Q: What are the two sequences?

A: The target is a DUF2098 domain-containing protein from Methanobacteriales, possibly a single domain of it: MDISSQLVLLEGKDVIFKWGEDGRQLEGKITKIHGKHNAFTAEYYDPELDAGAGTLVSFTNVARIDGNLVVFKK

The starting binder is a nanobody: QVQLVESGGGLVQAGGSLRLSCAASESILSLDAVGWFRQAPGPEREFVATILKFEGITYYRNSVKGRFTISRDNAKNTVYLQMNNMKPEDTAVYYCAADRESYGTLNRNADYWGQGTQVTVSS

Predicted structure:
Amino acid sequence: MDISSQLVLLEGKDVIFKWGEDGRQLEGKITKIHGKHNAFTAEYYDPELDAGAGTLVSFTNVARIDGNLVVFKK
Amino acid sequence: QVQLVESGGGLVQAGGSLRLSCAASESILSLDAVGWFRQAPGPEREFVATILKFEGITYYRNSVKGRFTISRDNAKNTVYLQMNNMKPEDTAVYYCAADRESYGTLNRNADYWGQGTQVTVSS
Repeated sequence: MDISSQLVLLEGKDVIFKWGEDGRQLEGKITKIHGKHNAFTAEYYDPELDAGAGTLVSFTNVARIDGNLVVFKK
Repeated sequence: QVQLVESGGGLVQAGGSLRLSCAASESILSLDAVGWFRQAPGPEREFVATILKFEGITYYRNSVKGRFTISRDNAKNTVYLQMNNMKPEDTAVYYCAADRESYGTLNRNADYWGQGTQVTVSS
């Protein structure tokens, strides 16, 4: 199953985001798939920001998905 | 490549309001996220607010929710921070920051930063 299909299946579910293979992990959620733009919105609590945070991630910036673990290329 | 220029800083009385502007040298629709950070006396720049490219989804530091509003004017290539009910702890240099690409790290690793604008809240 390709990455884009896996991302669609994870929409609205609890996930773990990881920024690179050696980066931090934060619990969060994929809140919206922007299929026309090959991108999605990731939401999470960021303790460094002391905030709920969100960001736009291109499908091409996802390195791999293992179950509920979403690993970004950087 | 992208230049960000903040303006609108100054001195304001506690309880007052101030609006900051961040002008971008190219279309803000080419930037996946634009946000504001601030640095007060102390070691770290702290997150204030961000607005995302699609649907204008916004996020705020908890201590500013309900008082600050981030918005944008695409025609003017400008992002605004409306700061209401200001407090002395809001005193800081405010920085505009932006990410061009959808890789998801508008925090201390942002692609572009402005030079900052001073905001001082007197008691």

Q: Where is the site?

A: It lies mainly on the target's strands, including His34, Glu43 and the stretch from Ala51 to Leu56, with loop residue Leu49 and helix residue Asn61 also involved. Numbering is sequential along each chain, not by an antibody scheme. All structures and binding effects here are computed, and only experiments could confirm them. Each design is compared with the template, the best so far.

Q: What happens when the binder's leucine 52 goes to asparagine, serine 102 to phenylalanine and tyrosine 103 to aspartate?

A: This design is predicted to bind worse. In the template, these residues rest on the target's Thr55, Leu56, and Asn61 and Lys74, respectively. The new pose is uncertain, so lost packing is only a possible cause.

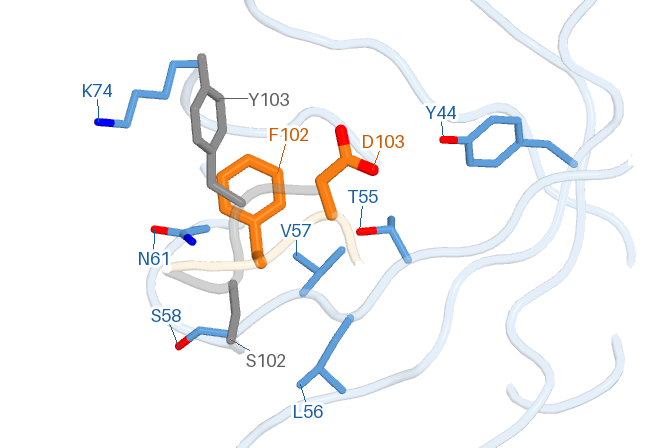
Tyrosine 103 to aspartate and serine 102 to phenylalanine, overlaid on the template's pose near target Leu56, Asn61 and Lys74, with old side chains gray, new ones orange and target residues blue. In every panel, a dashed line is a polar contact in that particular model; the text goes by what most predictions agree on, which may be fewer bonds.

Q: And phenylalanine 54 to leucine, glutamate 55 to leucine and asparagine 107 to valine?

A: The combination is predicted to be damaging. It removes a ring lying against the target's His34, His37 and Leu56, a salt bridge to its Lys32, and an amide side chain beside its Leu49. No reliable pose shows which matters.

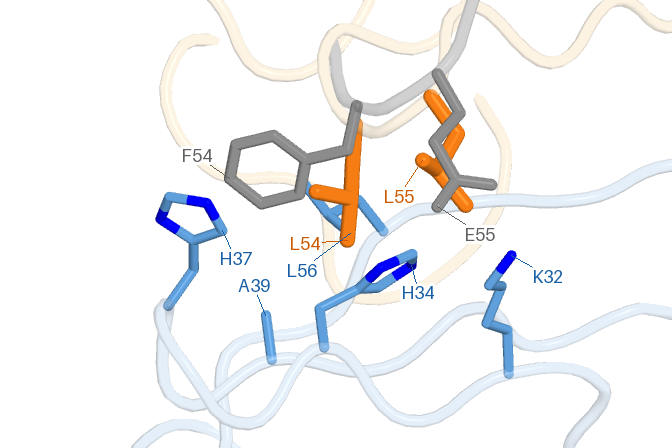
Phenylalanine 54 and glutamate 55 to leucine, overlaid on the template's pose near target Lys32, His34 and His37.

Q: How about threonine 50 to tyrosine, leucine 52 to isoleucine and arginine 108 to isoleucine?

A: Predicted binding is worse, with no dependable pose. The binder's Thr50 only grazes target Gly54, Leu52 packs against target Thr55, and Arg108 pairs with target Glu48. Isoleucine cannot keep that salt bridge, and tyrosine may crowd the strand.

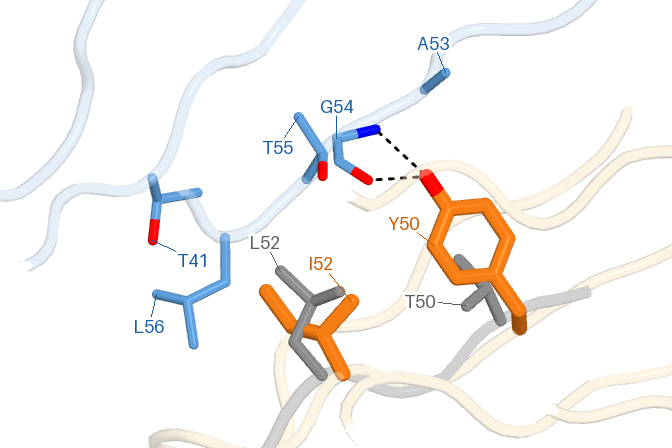
Leucine 52 to isoleucine and threonine 50 to tyrosine near target Gly54 and Thr55.

Q: What about glutamate 55 to glycine with isoleucine 57 to methionine?

A: This pair is predicted to bind better and becomes the template. Methionine settles against target Thr41, which isoleucine only brushes, perhaps because it is longer and more flexible. The binder's Thr105 gains packing on target Ala53 and a hydrogen bond to the Gly54 backbone. Glycine gives up the salt bridge to target Lys32, and the one to Glu48 also goes, so neither appears essential.

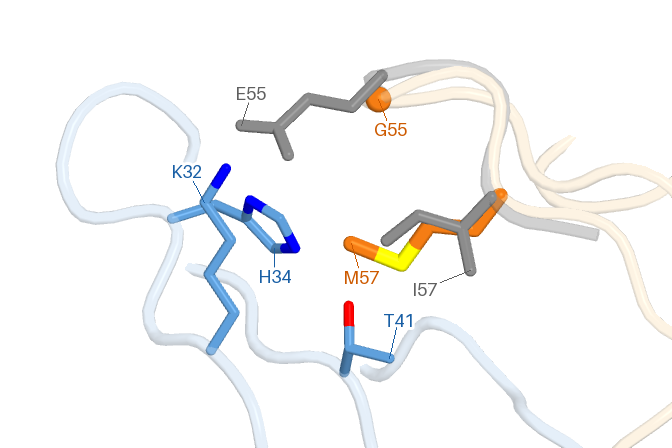
Isoleucine 57 to methionine and glutamate 55 to glycine near target Lys32, His34 and Thr41.

Q: From there, tyrosine 59 to leucine, glutamate 101 to asparagine and serine 102 to tyrosine?

A: These edits are predicted to be damaging. The binder's Tyr59 hydrogen-bonds to target Glu43 and covers Gly52 through Gly54, while the other two residues contribute little contact. Leucine has neither hydroxyl nor flat ring, a plausible cost, though the new pose is unresolved.

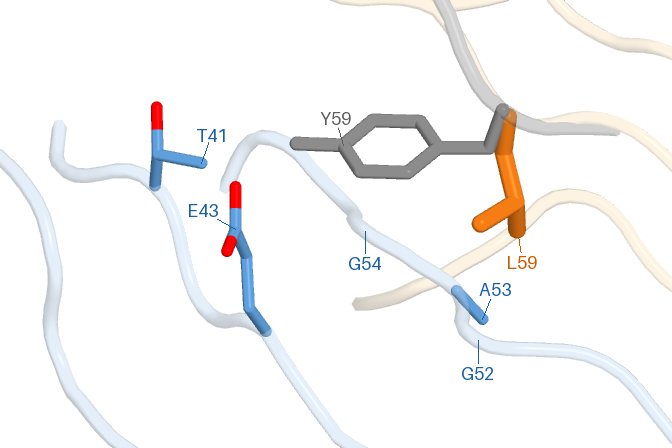
Tyrosine 59 to leucine, overlaid on the template's pose near target Glu43, Ala53 and Gly54.

Q: And tyrosine 103 and asparagine 109, both to aspartate?

A: The design is predicted to bind far worse and has no trustworthy pose. The binder's Tyr103 hydrogen-bonds to target Asn61 and leans on it and Lys74, whereas Asn109 has no lasting contact. Aspartate is probably too short to replace the ring.

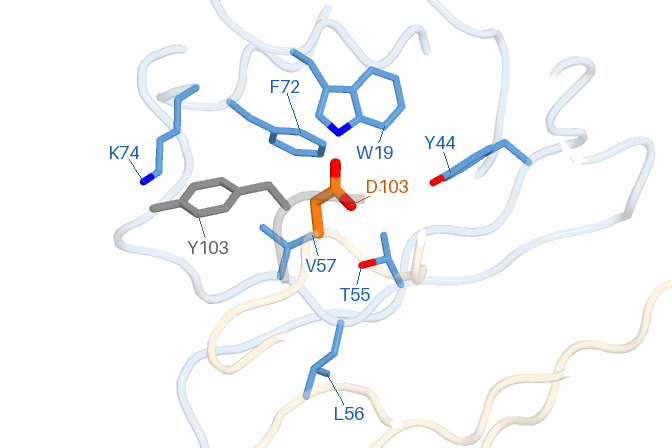
Tyrosine 103 to aspartate, overlaid on the template's pose near target Trp19, Phe72 and Lys74.

Q: What if tyrosine 103 to aspartate comes with glycine 56 to aspartate?

A: Again the prediction is far worse binding, without a clear pose. The binder's Gly56 makes no steady contact, so suspicion falls on the shared loss of Tyr103, although that edit is not isolated.

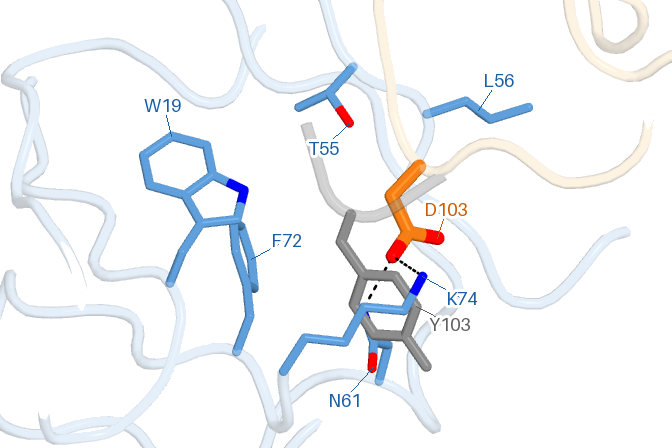
Tyrosine 103 to aspartate near target Trp19, Asn61 and Lys74.

Q: And tyrosine 103 to aspartate with leucine 52 to valine?

A: That is predicted to be severely damaging. The binder's Leu52 touches target Gly54 and Thr55 only lightly in this template, and Tyr103 is lost again. The pose is uncertain, but the nearby positive charge of target Lys74 seems insufficient to make aspartate a good substitute.

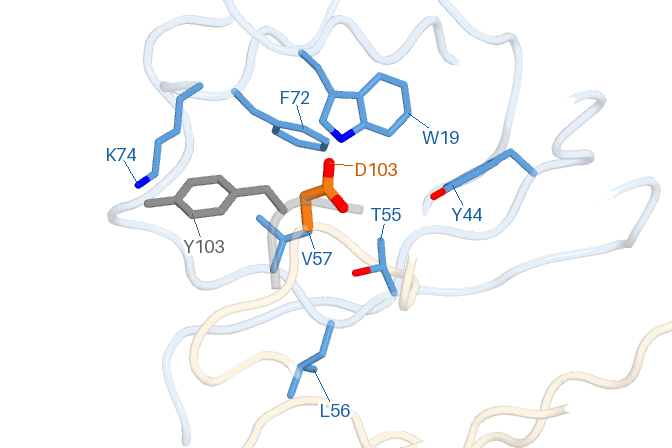
Tyrosine 103 to aspartate, overlaid on the template's pose near target Thr55, Leu56 and Lys74.

Q: What about phenylalanine 54 to tyrosine, with glutamate 101 and arginine 108 both to glutamine?

A: This design is predicted to bind far better, and all three edits pass into the template. In the preceding template, Phe54 packs only against target Leu56, but tyrosine also reaches His34 and His37. A ring with a polar tip plausibly suits those histidines. The binder's position 101 still makes no steady contact, and 108 trades a faint touch on target Glu48 for one on Leu49. Tyrosine is the visible gain, but removing the two charges may contribute.

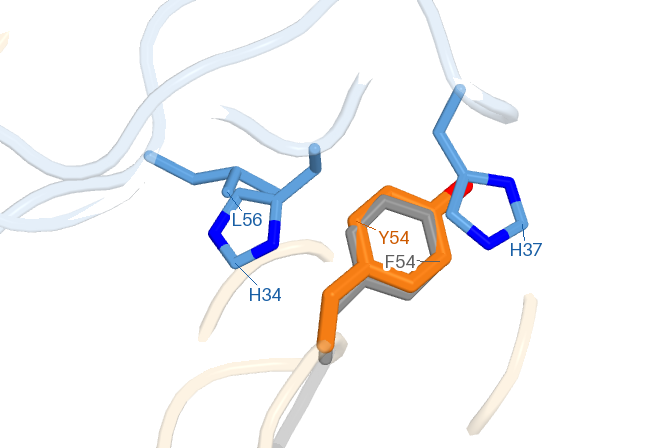
Phenylalanine 54 to tyrosine near target His34, His37 and Leu56.

Q: Next, aspartate 32 to tyrosine, lysine 53 to arginine and tyrosine 54 to asparagine?

A: Binding is predicted to be much worse. All three original residues meet target Leu56, Lys53 only marginally. Asparagine probably cannot span that leucine and the histidines as the ring does, but no firm pose confirms this.

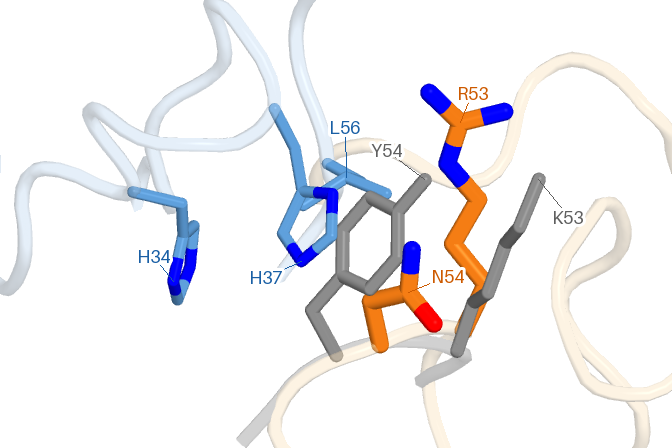
Tyrosine 54 to asparagine and lysine 53 to arginine, overlaid on the template's pose near target His34, His37 and Leu56.

Q: And tyrosine 54 to asparagine with glycine 104 to valine?

A: The pair is predicted to be highly damaging, with no settled pose. Besides removing the ring, it adds a branched side chain where the binder's Gly104 backbone hydrogen-bonds to target Thr55, possibly hindering that close approach.

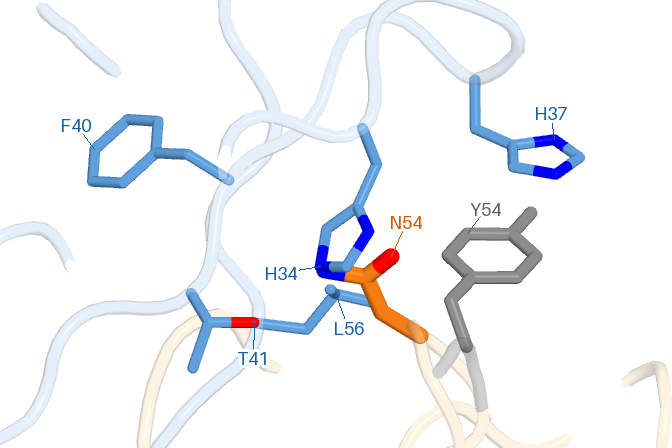
Tyrosine 54 to asparagine, overlaid on the template's pose near target His34, His37 and Leu56.

Q: How do leucine 52 to valine, tyrosine 59 to phenylalanine and glycine 104 to glutamate fare?

A: They are predicted to bind far worse. Leu52 now packs against target Gly54 and Thr55, whereas valine merely skims Gly54 and Leu56. Phenylalanine stays over target Ala53 and Gly54 but loses Glu43, having no hydroxyl to offer it. Glutamate gains packing on target Trp19 and a salt bridge with Arg24, while the backbone bond to Thr55 disappears. The new contacts apparently do not repay the losses.

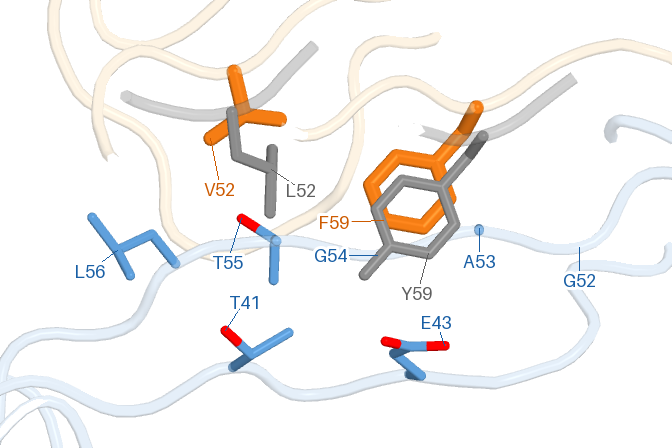
Tyrosine 59 to phenylalanine and leucine 52 to valine near target Glu43, Gly54 and Thr55.

Q: What of leucine 52 to valine with tyrosine 103 to asparagine?

A: Far worse binding is predicted, and the pose is unreliable. Both edits shrink binder side chains that pack on the target. Tyr103 here also bonds through its backbone to target Trp19. Since neutral asparagine fares poorly too, ring loss may matter more than aspartate's charge, though valine confounds the comparison.

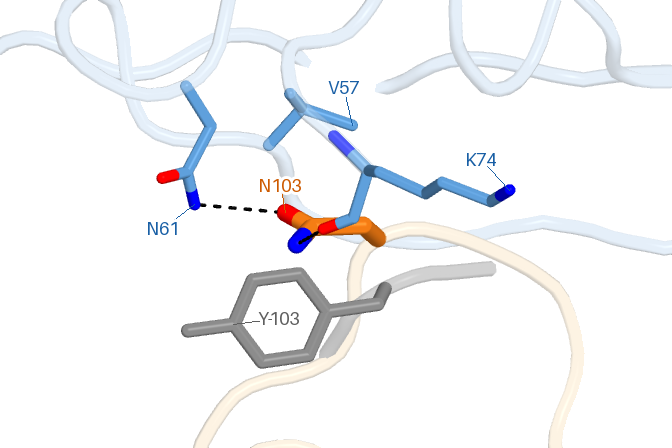
Tyrosine 103 to asparagine near target Val57, Asn61 and Lys74.

Q: And leucine 52 to glycine with serine 102 to histidine?

A: These are predicted to be strongly damaging. Glycine strips away the side chain covering target Gly54 and Thr55, and histidine adds bulk where serine just brushes Thr55 and Leu56. Without a credible pose, either could be responsible.

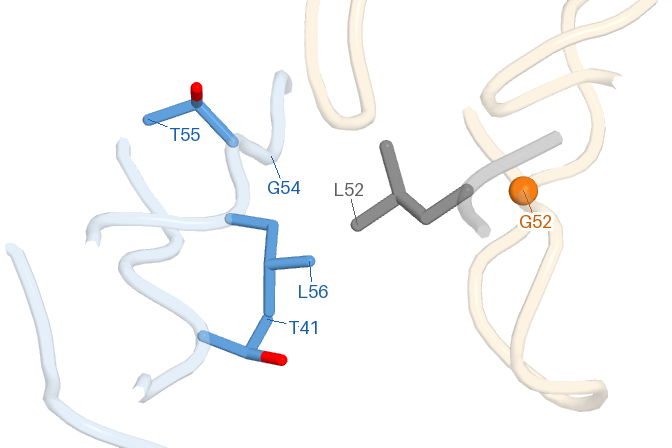
Leucine 52 to glycine near target Gly54, Thr55 and Leu56.

Q: What about tyrosine 54 to threonine and glycine 104 to serine?

A: This design is predicted to bind worse. Threonine loses the target's histidines and scarcely reaches Leu56, while serine hydrogen-bonds to and packs against target Thr55. The pose shifts: the binder's Arg61 and Asn62 engage target Asp50 and Tyr59 gains target Gly52, but binder Asp32 and Leu52 lose their packing. Serine seems to fit locally without compensating for those losses.

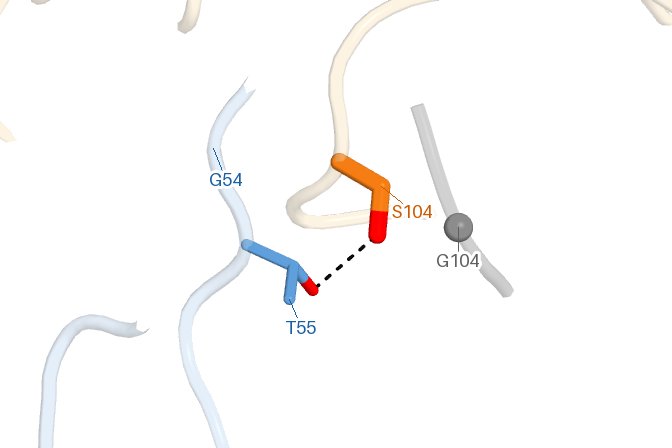
Glycine 104 to serine near target Gly54 and Thr55, with the old binder laid onto the new pose.

Q: And serine 102 to tyrosine, glycine 104 to arginine and threonine 105 to leucine?

A: The set is predicted to bind far worse, with no convincing pose. It enlarges three CDR3 residues beside the target's strand. The binder's Thr105 packs on target Tyr44 and Ala53, bonds through its backbone to Tyr44, and hydrogen-bonds to the Gly54 backbone. Crowding and the loss of its hydroxyl are plausible causes.

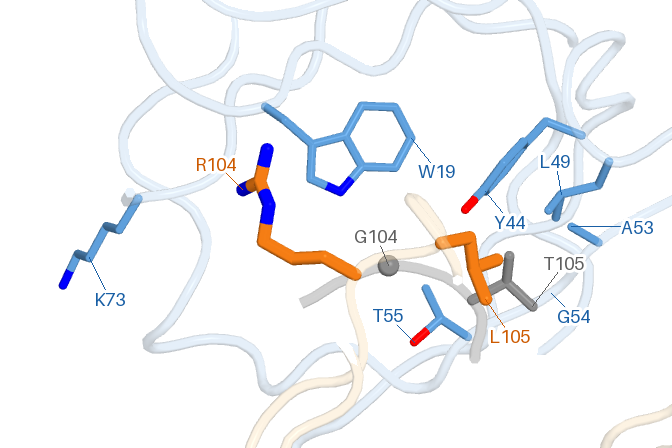
Threonine 105 to leucine and glycine 104 to arginine near target Tyr44, Gly54 and Thr55.

Q: Which design is best overall?

A: The one carrying phenylalanine 54 to tyrosine, glutamate 55 to glycine, isoleucine 57 to methionine, glutamate 101 to glutamine and arginine 108 to glutamine. It is predicted to bind far better than the start, with a confidently modelled interface: QVQLVESGGGLVQAGGSLRLSCAASESILSLDAVGWFRQAPGPEREFVATILKYGGMTYYRNSVKGRFTISRDNAKNTVYLQMNNMKPEDTAVYYCAADRQSYGTLNQNADYWGQGTQVTVSS

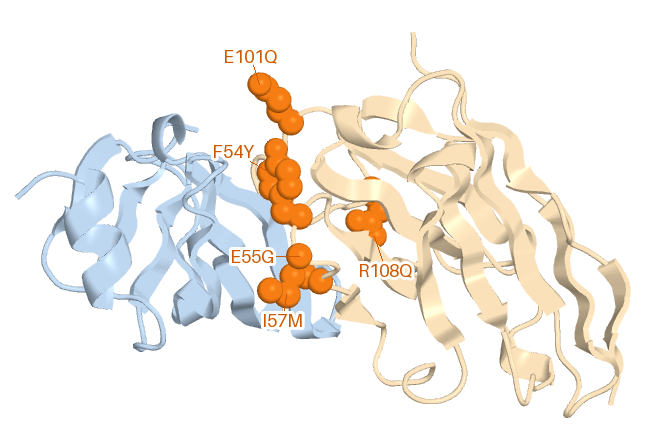
The whole final complex, with the target pale blue, the binder pale orange and side chains differing from the start as orange spheres.

Q: What does this target want from a binder?

A: The predictions favor tyrosine at three binder positions: 54 against target His34, His37 and Leu56; 59 over Ala53 and Gly54, with its hydroxyl on Glu43; and 103 against Asn61 and Lys74. They favor leucine at 52 against the target's strand, and compact Gly104 and Thr105 hydrogen-bonding along it. The binder's Asp32, Phe47 and Met57 add packing on target Leu56, Leu49 and Ala51, and Lys32, respectively.

Because edits always come in groups, individual preferences remain inferences. Still, the predictions argue against replacing those tyrosines with smaller residues, shortening Leu52, adding bulk at 102, 104 or 105, or trading close packing and hydrogen bonds for salt bridges.